A lone aspartate on a strand stood out in a binding site otherwise built from loops and helices. It belonged to the target, a methyltransferase type 12 domain-containing protein from Xanthomonadales, possibly represented here by a single domain. The binder was a nanobody. All structures and binding outcomes here were predicted, and none was measured.

Target: MWRPSERWYFRVGRSALRLVRVAEQVSGLERISSVLDLPCGHGRVSRHLRAAYPDAALYFCDINTGGADFCAQAFRGQAIHSKPELTEVDLPQVDLIWVGSLFTHVDIDRTRRWLHYLCERLNPGGVLVATVHGPWSQRMHEAHYPMIDPDTWQRILASYQTTGYGYAPYPGGAIGDYGISLSTSETIIGLVRGIPGVRLAGYLERGWADNHDVVMIAKEDRDRPWTPDFPV

Starting nanobody: EVQLVESGGGLVQAGGSLRLSCAASGFTVSKYWMGWYRQAPGKQRVVVASINKEGKTSYPDSVKGRFTISRDNAKNTVYLQMNSLKPEDTAVYYCAKVDWENYEVRFHWGQGTQVTVSS

Folding the sequences together gives this model.
Amino acid sequence: MWRPSERWYFRVGRSALRLVRVAEQVSGLERISSVLDLPCGHGRVSRHLRAAYPDAALYFCDINTGGADFCAQAFRGQAIHSKPELTEVDLPQVDLIWVGSLFTHVDIDRTRRWLHYLCERLNPGGVLVATVHGPWSQRMHEAHYPMIDPDTWQRILASYQTTGYGYAPYPGGAIGDYGISLSTSETIIGLVRGIPGVRLAGYLERGWADNHDVVMIAKEDRDRPWTPDFPV
Amino acid sequence: EVQLVESGGGLVQAGGSLRLSCAASGFTVSKYWMGWYRQAPGKQRVVVASINKEGKTSYPDSVKGRFTISRDNAKNTVYLQMNSLKPEDTAVYYCAKVDWENYEVRFHWGQGTQVTVSS
């Protein structure tokens, strides 16, 4: 039953900006010239990205085509209309990818495939920032979310506890192929290790608006020495 | 203004049936995810039936086969048929319009209707 207030809505956007700034520091790039916001919705993060990167090429991707089109017009960028299978979407090569509240709603196979695909869409030295439901999100869901019945929630928890990833779709396919997932940091980090040419640049529990865990993934640049302690 | 008005609750003996109605105004029910939820004293409100824009329905195991959600688009009304009622079904039942915005769920609730199942 818990819902964000208007202050919480704006705090979500500012929190995303702080994470993007951390990601810049741990990336291999001196300057971010292109950014993908996926899924962009109606711009709760997009507005902050345009303010932070006034001259960058911005791309706004969402299965909700109205939201993507709105963001492109409002924040001077390009809309990309997504699909239920993200690997079928022709995404540009970019310096920074922000993925807010997508992997929180899909199974582990989609998380694995889409993390891999998005890392392929990074320019050398680029960085991907993604959010997931970790242990704090589990506690918040148990207190606040009536949309998953108790039996289904117990099945999510059982899988989460035994494998490190739990998932179930929303009732009746009410929101397409989406649902609720929980993941441990060990599982997410394990998925990142399976992606060639990248490094884990950070993992922040409760990093987004004191709720979602955040993983940062940096793409190697073979023409530039990797220096994780002293990005320039 | 979105309004949802539930009716049809009451006292019924175990094994009996009730039909709840949810009259909606301010929006068209067939364009949204609609659901029935219940809240027993001291418990969290939980989903017991849902119907999406395409008419696909879903139920938790605890009520599957006993509860049926349906809608009448001409009357802009959503129904919950509850059969084979058990004392455990005693709760306040709420109708909800469910919006999905920016990967977040928003609820618009009715006032609720009490269902009491005696043993």
């Amino acid at each position: 039953m818990w819902r964000p207030s208007e202050r919480w809505y704006f705090r979500v956007g500012r929190s995303a900006l702080r994470l993007v700034r951390v990601a810049e520091q741990v990336s291999g790039l001196e300057r971010i010239s292109s950014v993908l916001d996926l899924p962009c919705g109606h711009g709760r993060v997009s507005r902050h990205l345009r303010a932070a990167y006034p001259d960058a090429a911005l791309y706004f991707c969402d299965i909700n085509t109205g939201g993507a089109d709105f963001c492109a017009q409002a924040f001077r960028g390009q809309a990309i209309h997504s699909k239920p299978e993200l690997t079928e979407v022709d995404l540009p090569q970019v310096d920074l990818i922000w993925v807010g509240s997508l992997f929180t709603h899909v199974d582990i196979d989609r998380t694995r495939r889409w993390l891999h695909y998005l890392c392929e869409r990074l320019n050398p030295g680029g960085v991907l920032v993604a959010t997931v439901h970790g242990p704090w999100s589990q506690r918040m869901h148990e207190a606040h979310y009536p949309m998953i019945d108790p039996d289904t929630w117990q099945r999510i928890l059982a899988s989460y506890q035994t494998t490190g990833y739990g998932y179930a779709p929303y009732p009746g396919g009410a929101i397409g192929d989406y649902g609720i997932s929980l993941s441990t940091s060990e599982t997410i980090i394990g998925l990142v290790r399976g992606i060639p040419g990248v490094r884990l640049a950070g993992y922040l529990e409760r990093g987004w608006a004191d709720n979602h865990d955040v993983v940062m993934i940096a793409k190697e640049d073979r023409d530039r020495p990797w220096t994780p302690d002293f990005p320039v | 203004e979105v309004q949802l008005v539930e009716s049809g609750g009451g006292l019924v003996q175990a094994g009996g049936s009730l039909r709840l109605s949810c009259a909606a105004s301010g929006f068209t029910v067939s364009k949204y995810w609609m659901g029935w939820y219940r809240q027993a004293p001291g418990k969290q409100r939980v989903v017991v039936a849902s119907i999406n824009k395409e008419g696909k329905t879903s139920y938790p195991d605890s009520v599957k086969g006993r509860f049926t959600i349906s809608r009448d688009n001409a009357k802009n009304t959503v129904y919950l048929q509850m059969n084979s009622l058990k004392p455990e079904d005693t709760a306040v039942y709420y109708c909800a319009k469910v919006d999905w915005e920016n990967y977040e769920v928003r609820f618009h609730w009715g006032q609720g209707t009490q269902v009491t199942v005696s043993s």

Numbering ran sequentially along each chain, without an antibody scheme. Each step was made on the current lead, initially the starting nanobody, and compared with it.

## Step 1: S58->D and R106->H

Binder S58, in CDR2, lay against target P171 and hydrogen-bonded to the G172 backbone, while R106, in CDR3, sat near target R3. Changing both was predicted to be beneficial, and this variant became the current lead.

D58 kept the serine's contacts and added packing against target G172, and H106 met target W2. Relief of repulsion between the arginines may have helped, as may the closer fit at 58.

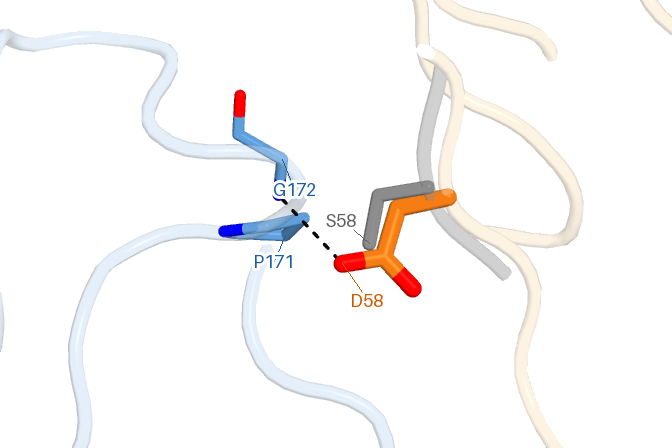
Binder S58->D beside target P171 and G172, with the old side chain gray, the new one orange and target residues blue. In every panel, a dashed line is a polar contact in that particular model; the text goes by what most predictions agree on, which may be fewer bonds.

## Step 2: N52->S and W100->M

In CDR2, N52 touched target A174, and in CDR3, W100 rested on target H105, Y170, I175 and Y178. Predicted binding was much weaker with serine and methionine in their places.

No reliable binding geometry emerged. A flexible methionine may be a poor substitute for a ring among those largely aromatic neighbours, but the serine could also have been responsible.

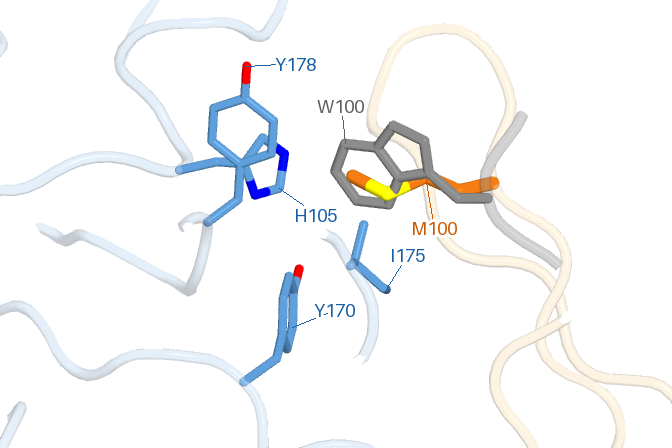
Binder W100->M with target H105, Y170, I175 and Y178.

## Step 3: K56->S

K56, in CDR2, only grazed target G172. Shortening it to serine was predicted to destabilize the complex severely.

S56 made no lasting contact. Binder V98 gained target M147, but binder W33 lost target Y170, and framework V47 lost target M147 and its backbone hydrogen bond to P146. The lysine's faint contact did not explain so large an effect.

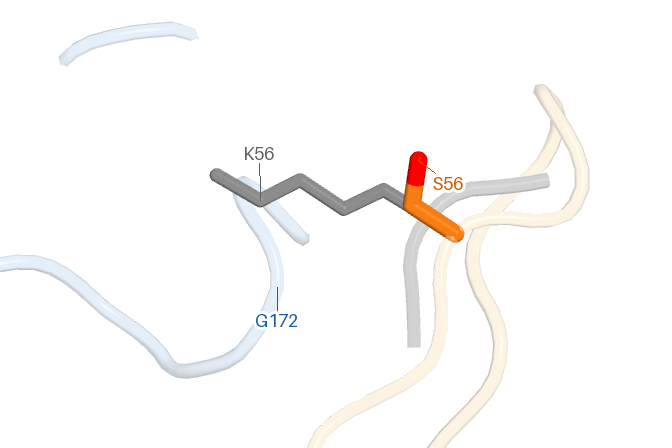
Binder K56->S near target G172.

## Step 4: N52->D and F107->W

This step altered binder N52, next to target A174, and F107 in CDR3, which covered target P146 and M147. The combination was predicted to be strongly deleterious.

The nanobody could not be placed with confidence. A charge beside the target loop or an oversized ring at 107 might have been the cause.

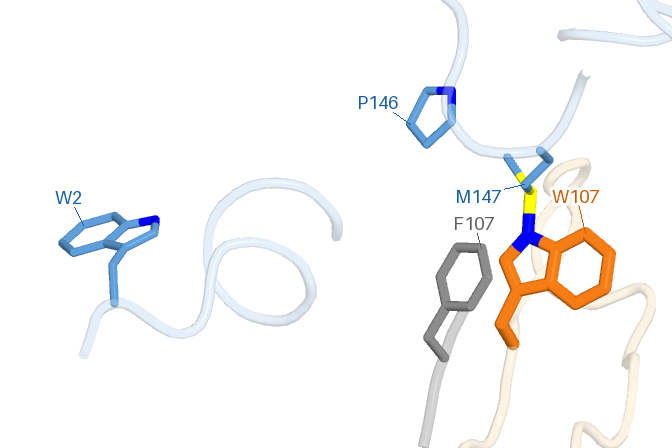
Binder F107->W with target W2, P146 and M147.

## Step 5: W100->P and Y103->F

Binder W100 lay on target H105, Y170, I175 and Y178. Nearby in CDR3, Y103 sat among target P39, D62, S101, H105 and Y178, hydrogen-bonding to D62, the strand aspartate. With both replaced, predicted binding fell sharply.

The model gave no trustworthy arrangement. Proline may have distorted CDR3 as well as removing an aromatic surface, and phenylalanine lacked the tyrosine's hydroxyl.

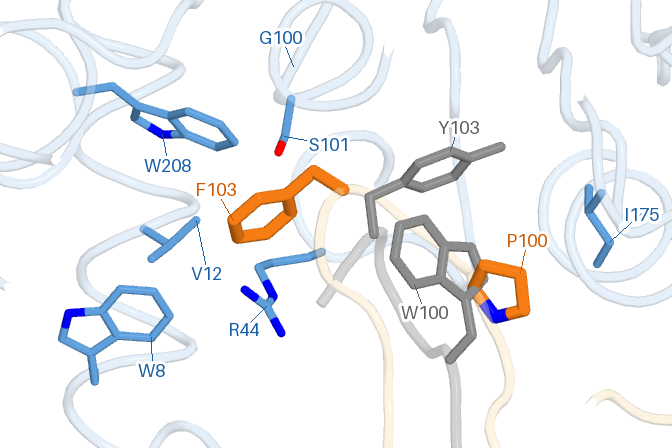
Binder W100->P and Y103->F with target residues including W8, R44, S101 and I175.

## Step 6: W33->V and Y103->F

Here binder Y103, the partner of target D62, changed along with W33 in CDR1, which spanned target M147, Y170, P171, A174 and I175. The pair was predicted to destabilize the complex greatly.

The nanobody shifted, and V33 reached only target A174. F103 stayed against target S101, H105 and Y178 and added L102, but lost P39 and D62. Binder V47 also lost its backbone bond. The missing hydroxyl was a plausible cause, though its effect was not isolated.

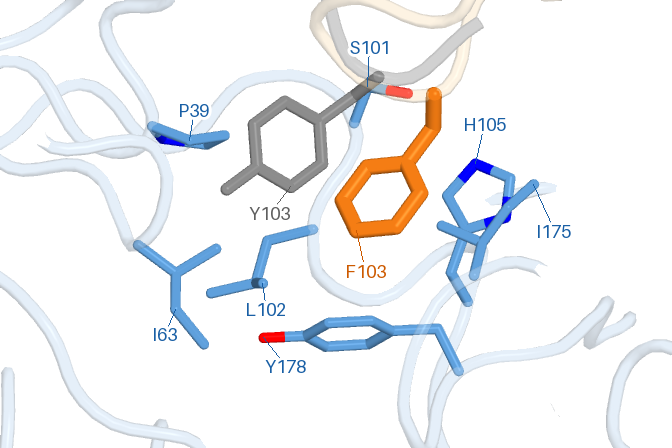
Binder Y103->F with target residues including P39, S101, L102, H105 and Y178.

## Step 7: D58->P and N102->F

Binder D58 bonded to the target's G172 backbone, while N102, in CDR3, bonded to the target's H42 backbone and, through its own backbone, to R44. Predicted binding was far weaker after these changes.

There was no dependable pose to inspect. Neither new side chain could form a conventional hydrogen bond, and proline may also have strained the binder's backbone.

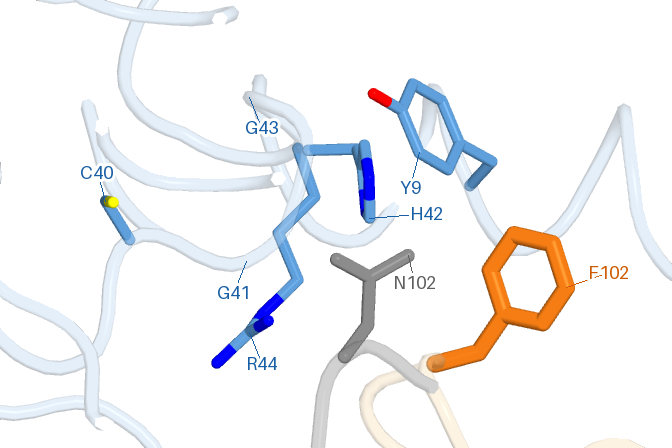
Binder N102->F with target residues including Y9, H42 and R44.

## Step 8: W33->S and W100->F

Binder W33 stretched from target M147 to the loop around A174, and binder W100 shared target Y170 and I175 with it. Reducing both tryptophans was predicted to stabilize the complex, and both changes were carried forward.

S33 hydrogen-bonded to the target's A174 backbone, and F100 retained target H105, I175 and Y178. Binder V98 gained target M147, while binder N102 lost its bond to target H42. Perhaps a small polar group suited the exposed loop backbone while a phenyl ring preserved enough packing, but neither change could be credited alone.

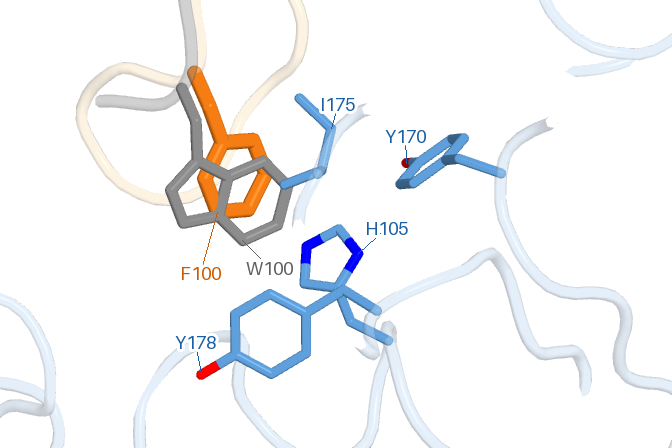
Binder W100->F with target H105, Y170, I175 and Y178.

## Step 9: D58->E and H108->Y

Binder D58 engaged target P171 and G172, whereas H108, in CDR3, had no persistent partner. Their replacement was predicted to be highly deleterious.

E58 kept the same contacts, and Y108 reached target M1. However, framework Y37 lost target P146, and V47 lost its hold on target P146 and M147. Either larger side chain might have nudged the framework away.

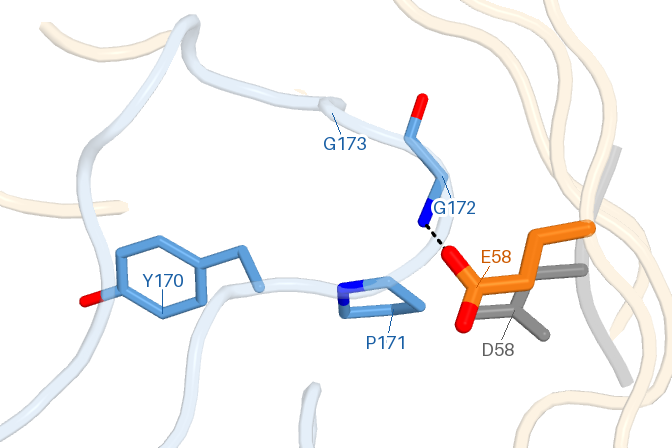
Binder D58->E beside target Y170, P171, G172 and G173.

## Step 10: H106->Y and F107->I

In the current lead, H106 no longer had a consistent contact, and F107 lay over target P146 and M147. These changes left predicted binding much weaker.

Y106 just brushed target M1, and I107 kept target M147 but not P146. Framework Q44 and V47 lost hydrogen bonds to the target backbone. Isoleucine, branching close to the main chain, may have fitted this ridge poorly, although the tyrosine could have contributed.

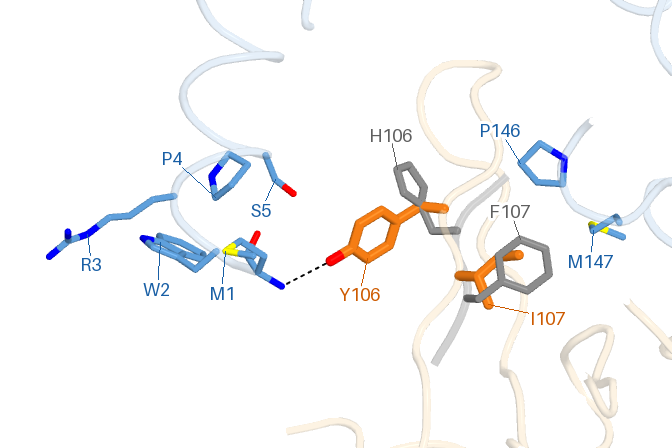
Binder H106->Y and F107->I with target residues including M1, P146 and M147.

## Step 11: N102->D

Binder N102 leaned on target R44 and hydrogen-bonded to it through its own backbone. Predicted binding was stronger with aspartate, which joined the current lead.

D102 made the same contacts, so these did not explain the gain. A negative charge of almost unchanged shape probably complemented the arginine, though D102 formed no modelled salt bridge.

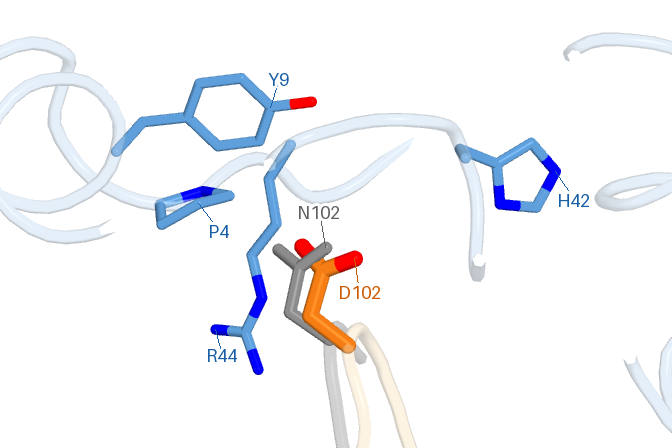
Binder N102->D with target P4, Y9, H42 and R44.

## Step 12: N52->Q

Binder N52 now hydrogen-bonded to the backbone of target G172 and G173. Lengthening it by one methylene was predicted to be severely deleterious.

Q52 touched target A174 but lost the glycine bonds, and binder S33 no longer packed against that alanine. The amide apparently needed asparagine's shorter reach to meet the loop.

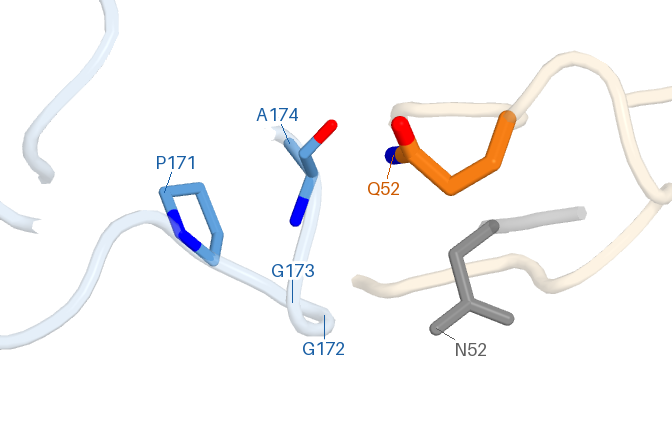
Binder N52->Q beside target P171, G172, G173 and A174.

## Step 13: H106->F and F107->L

Binder H106, without a regular partner, was changed together with F107, which sat on target P146 and M147. The result was predicted to be roughly neutral, and the current lead was retained.

F106 met target P4, and L107 kept both target P146 and M147. Extra contacts, including binder E104 with target W8, brought no clear benefit. Position 107 seemed to need hydrophobic coverage of the ridge more than an aromatic ring.

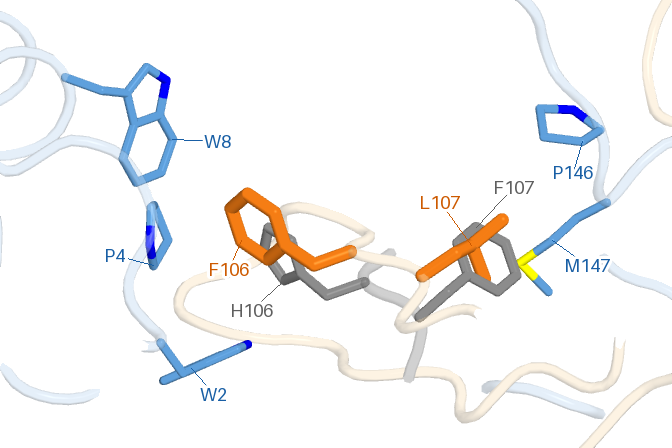
Binder H106->F and F107->L with target W2, P4, W8, P146 and M147.

## Step 14: S33->T and Y103->F

Binder S33 bonded to the target's A174 backbone, and binder Y103 to target D62. Together the changes were predicted to destabilize the complex.

T33 preserved the serine's contacts. F103 kept most of the ring's neighbours but lost target D62, which again suggested that the hydroxyl mattered. A cost from threonine's extra methyl could not be excluded.

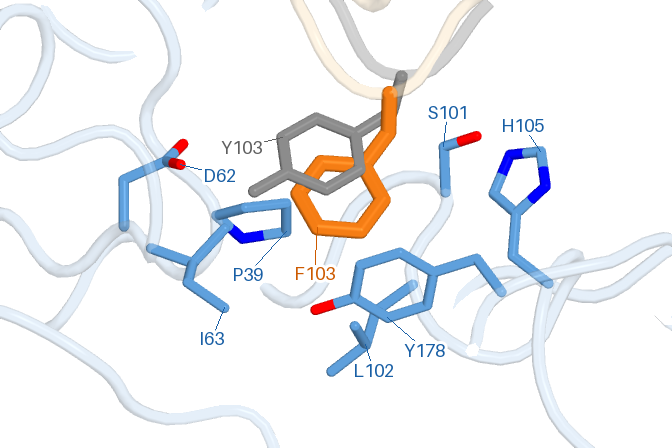
Binder Y103->F with target residues including P39, D62, H105 and Y178.

## Step 15: N52->R

Binder N52, bonded to the backbone of target G172 and G173, was exchanged for arginine. Predicted binding was far weaker.

R52 lay against target G172 without those bonds, and binder K56 and D58 both lost that glycine. The long side chain probably crowded its CDR2 neighbours off the loop.

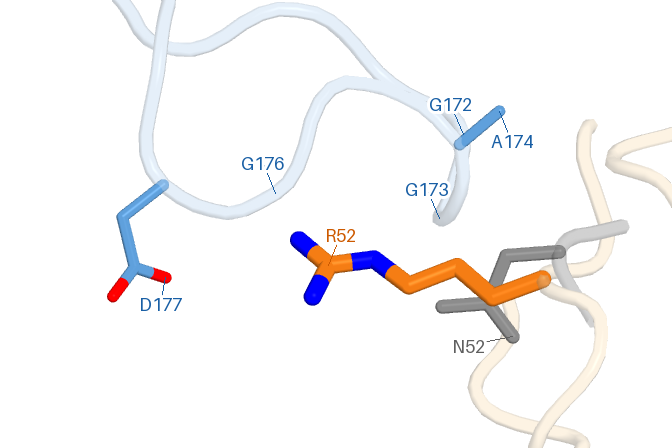
Binder N52->R with target G172, G173, A174, G176 and D177.

## The overall best design

The best design was the lead from step 11, carrying W33->S, S58->D, W100->F, N102->D and R106->H. Its interface was confidently modelled, and its predicted binding was much stronger than that of the starting nanobody.

Final nanobody: EVQLVESGGGLVQAGGSLRLSCAASGFTVSKYSMGWYRQAPGKQRVVVASINKEGKTDYPDSVKGRFTISRDNAKNTVYLQMNSLKPEDTAVYYCAKVDFEDYEVHFHWGQGTQVTVSS

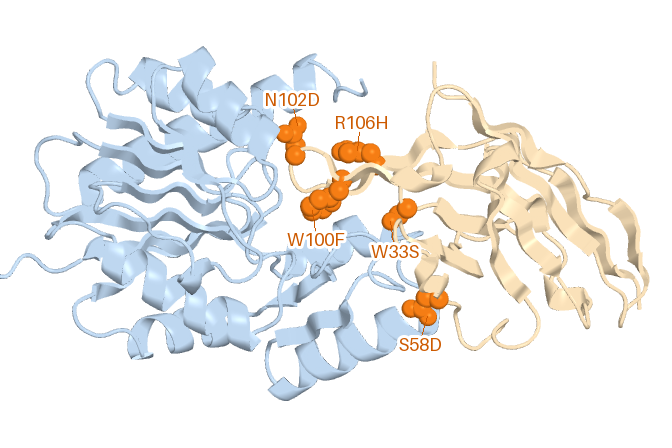
The final complex, with the target pale blue, the binder pale orange and side chains that differ from the start as orange spheres.

## What the predictions favored

In CDR3, the predictions favored tyrosine at 103 to bond with target D62, an aromatic ring at 100 against target H105, I175 and Y178, and acidic residues at 102 and 104 beside target R44. Along the target loop from P171 to A174, they favored short polar groups that could bond to backbone: binder N52, D58 and, in company with F100, S33. Lysine was preferred over serine at binder position 56.

The target's P146 and M147 ridge suited phenylalanine or leucine at binder position 107, supported by framework Y37, V47 and W109. The changes to avoid were longer side chains at 52 and, on the evidence of paired changes only, prolines at 58 or 100, a nonaromatic residue at 100 and loss of the hydroxyl at 103. Losing the backbone bond between binder V47 and target P146 repeatedly accompanied much weaker predicted binding.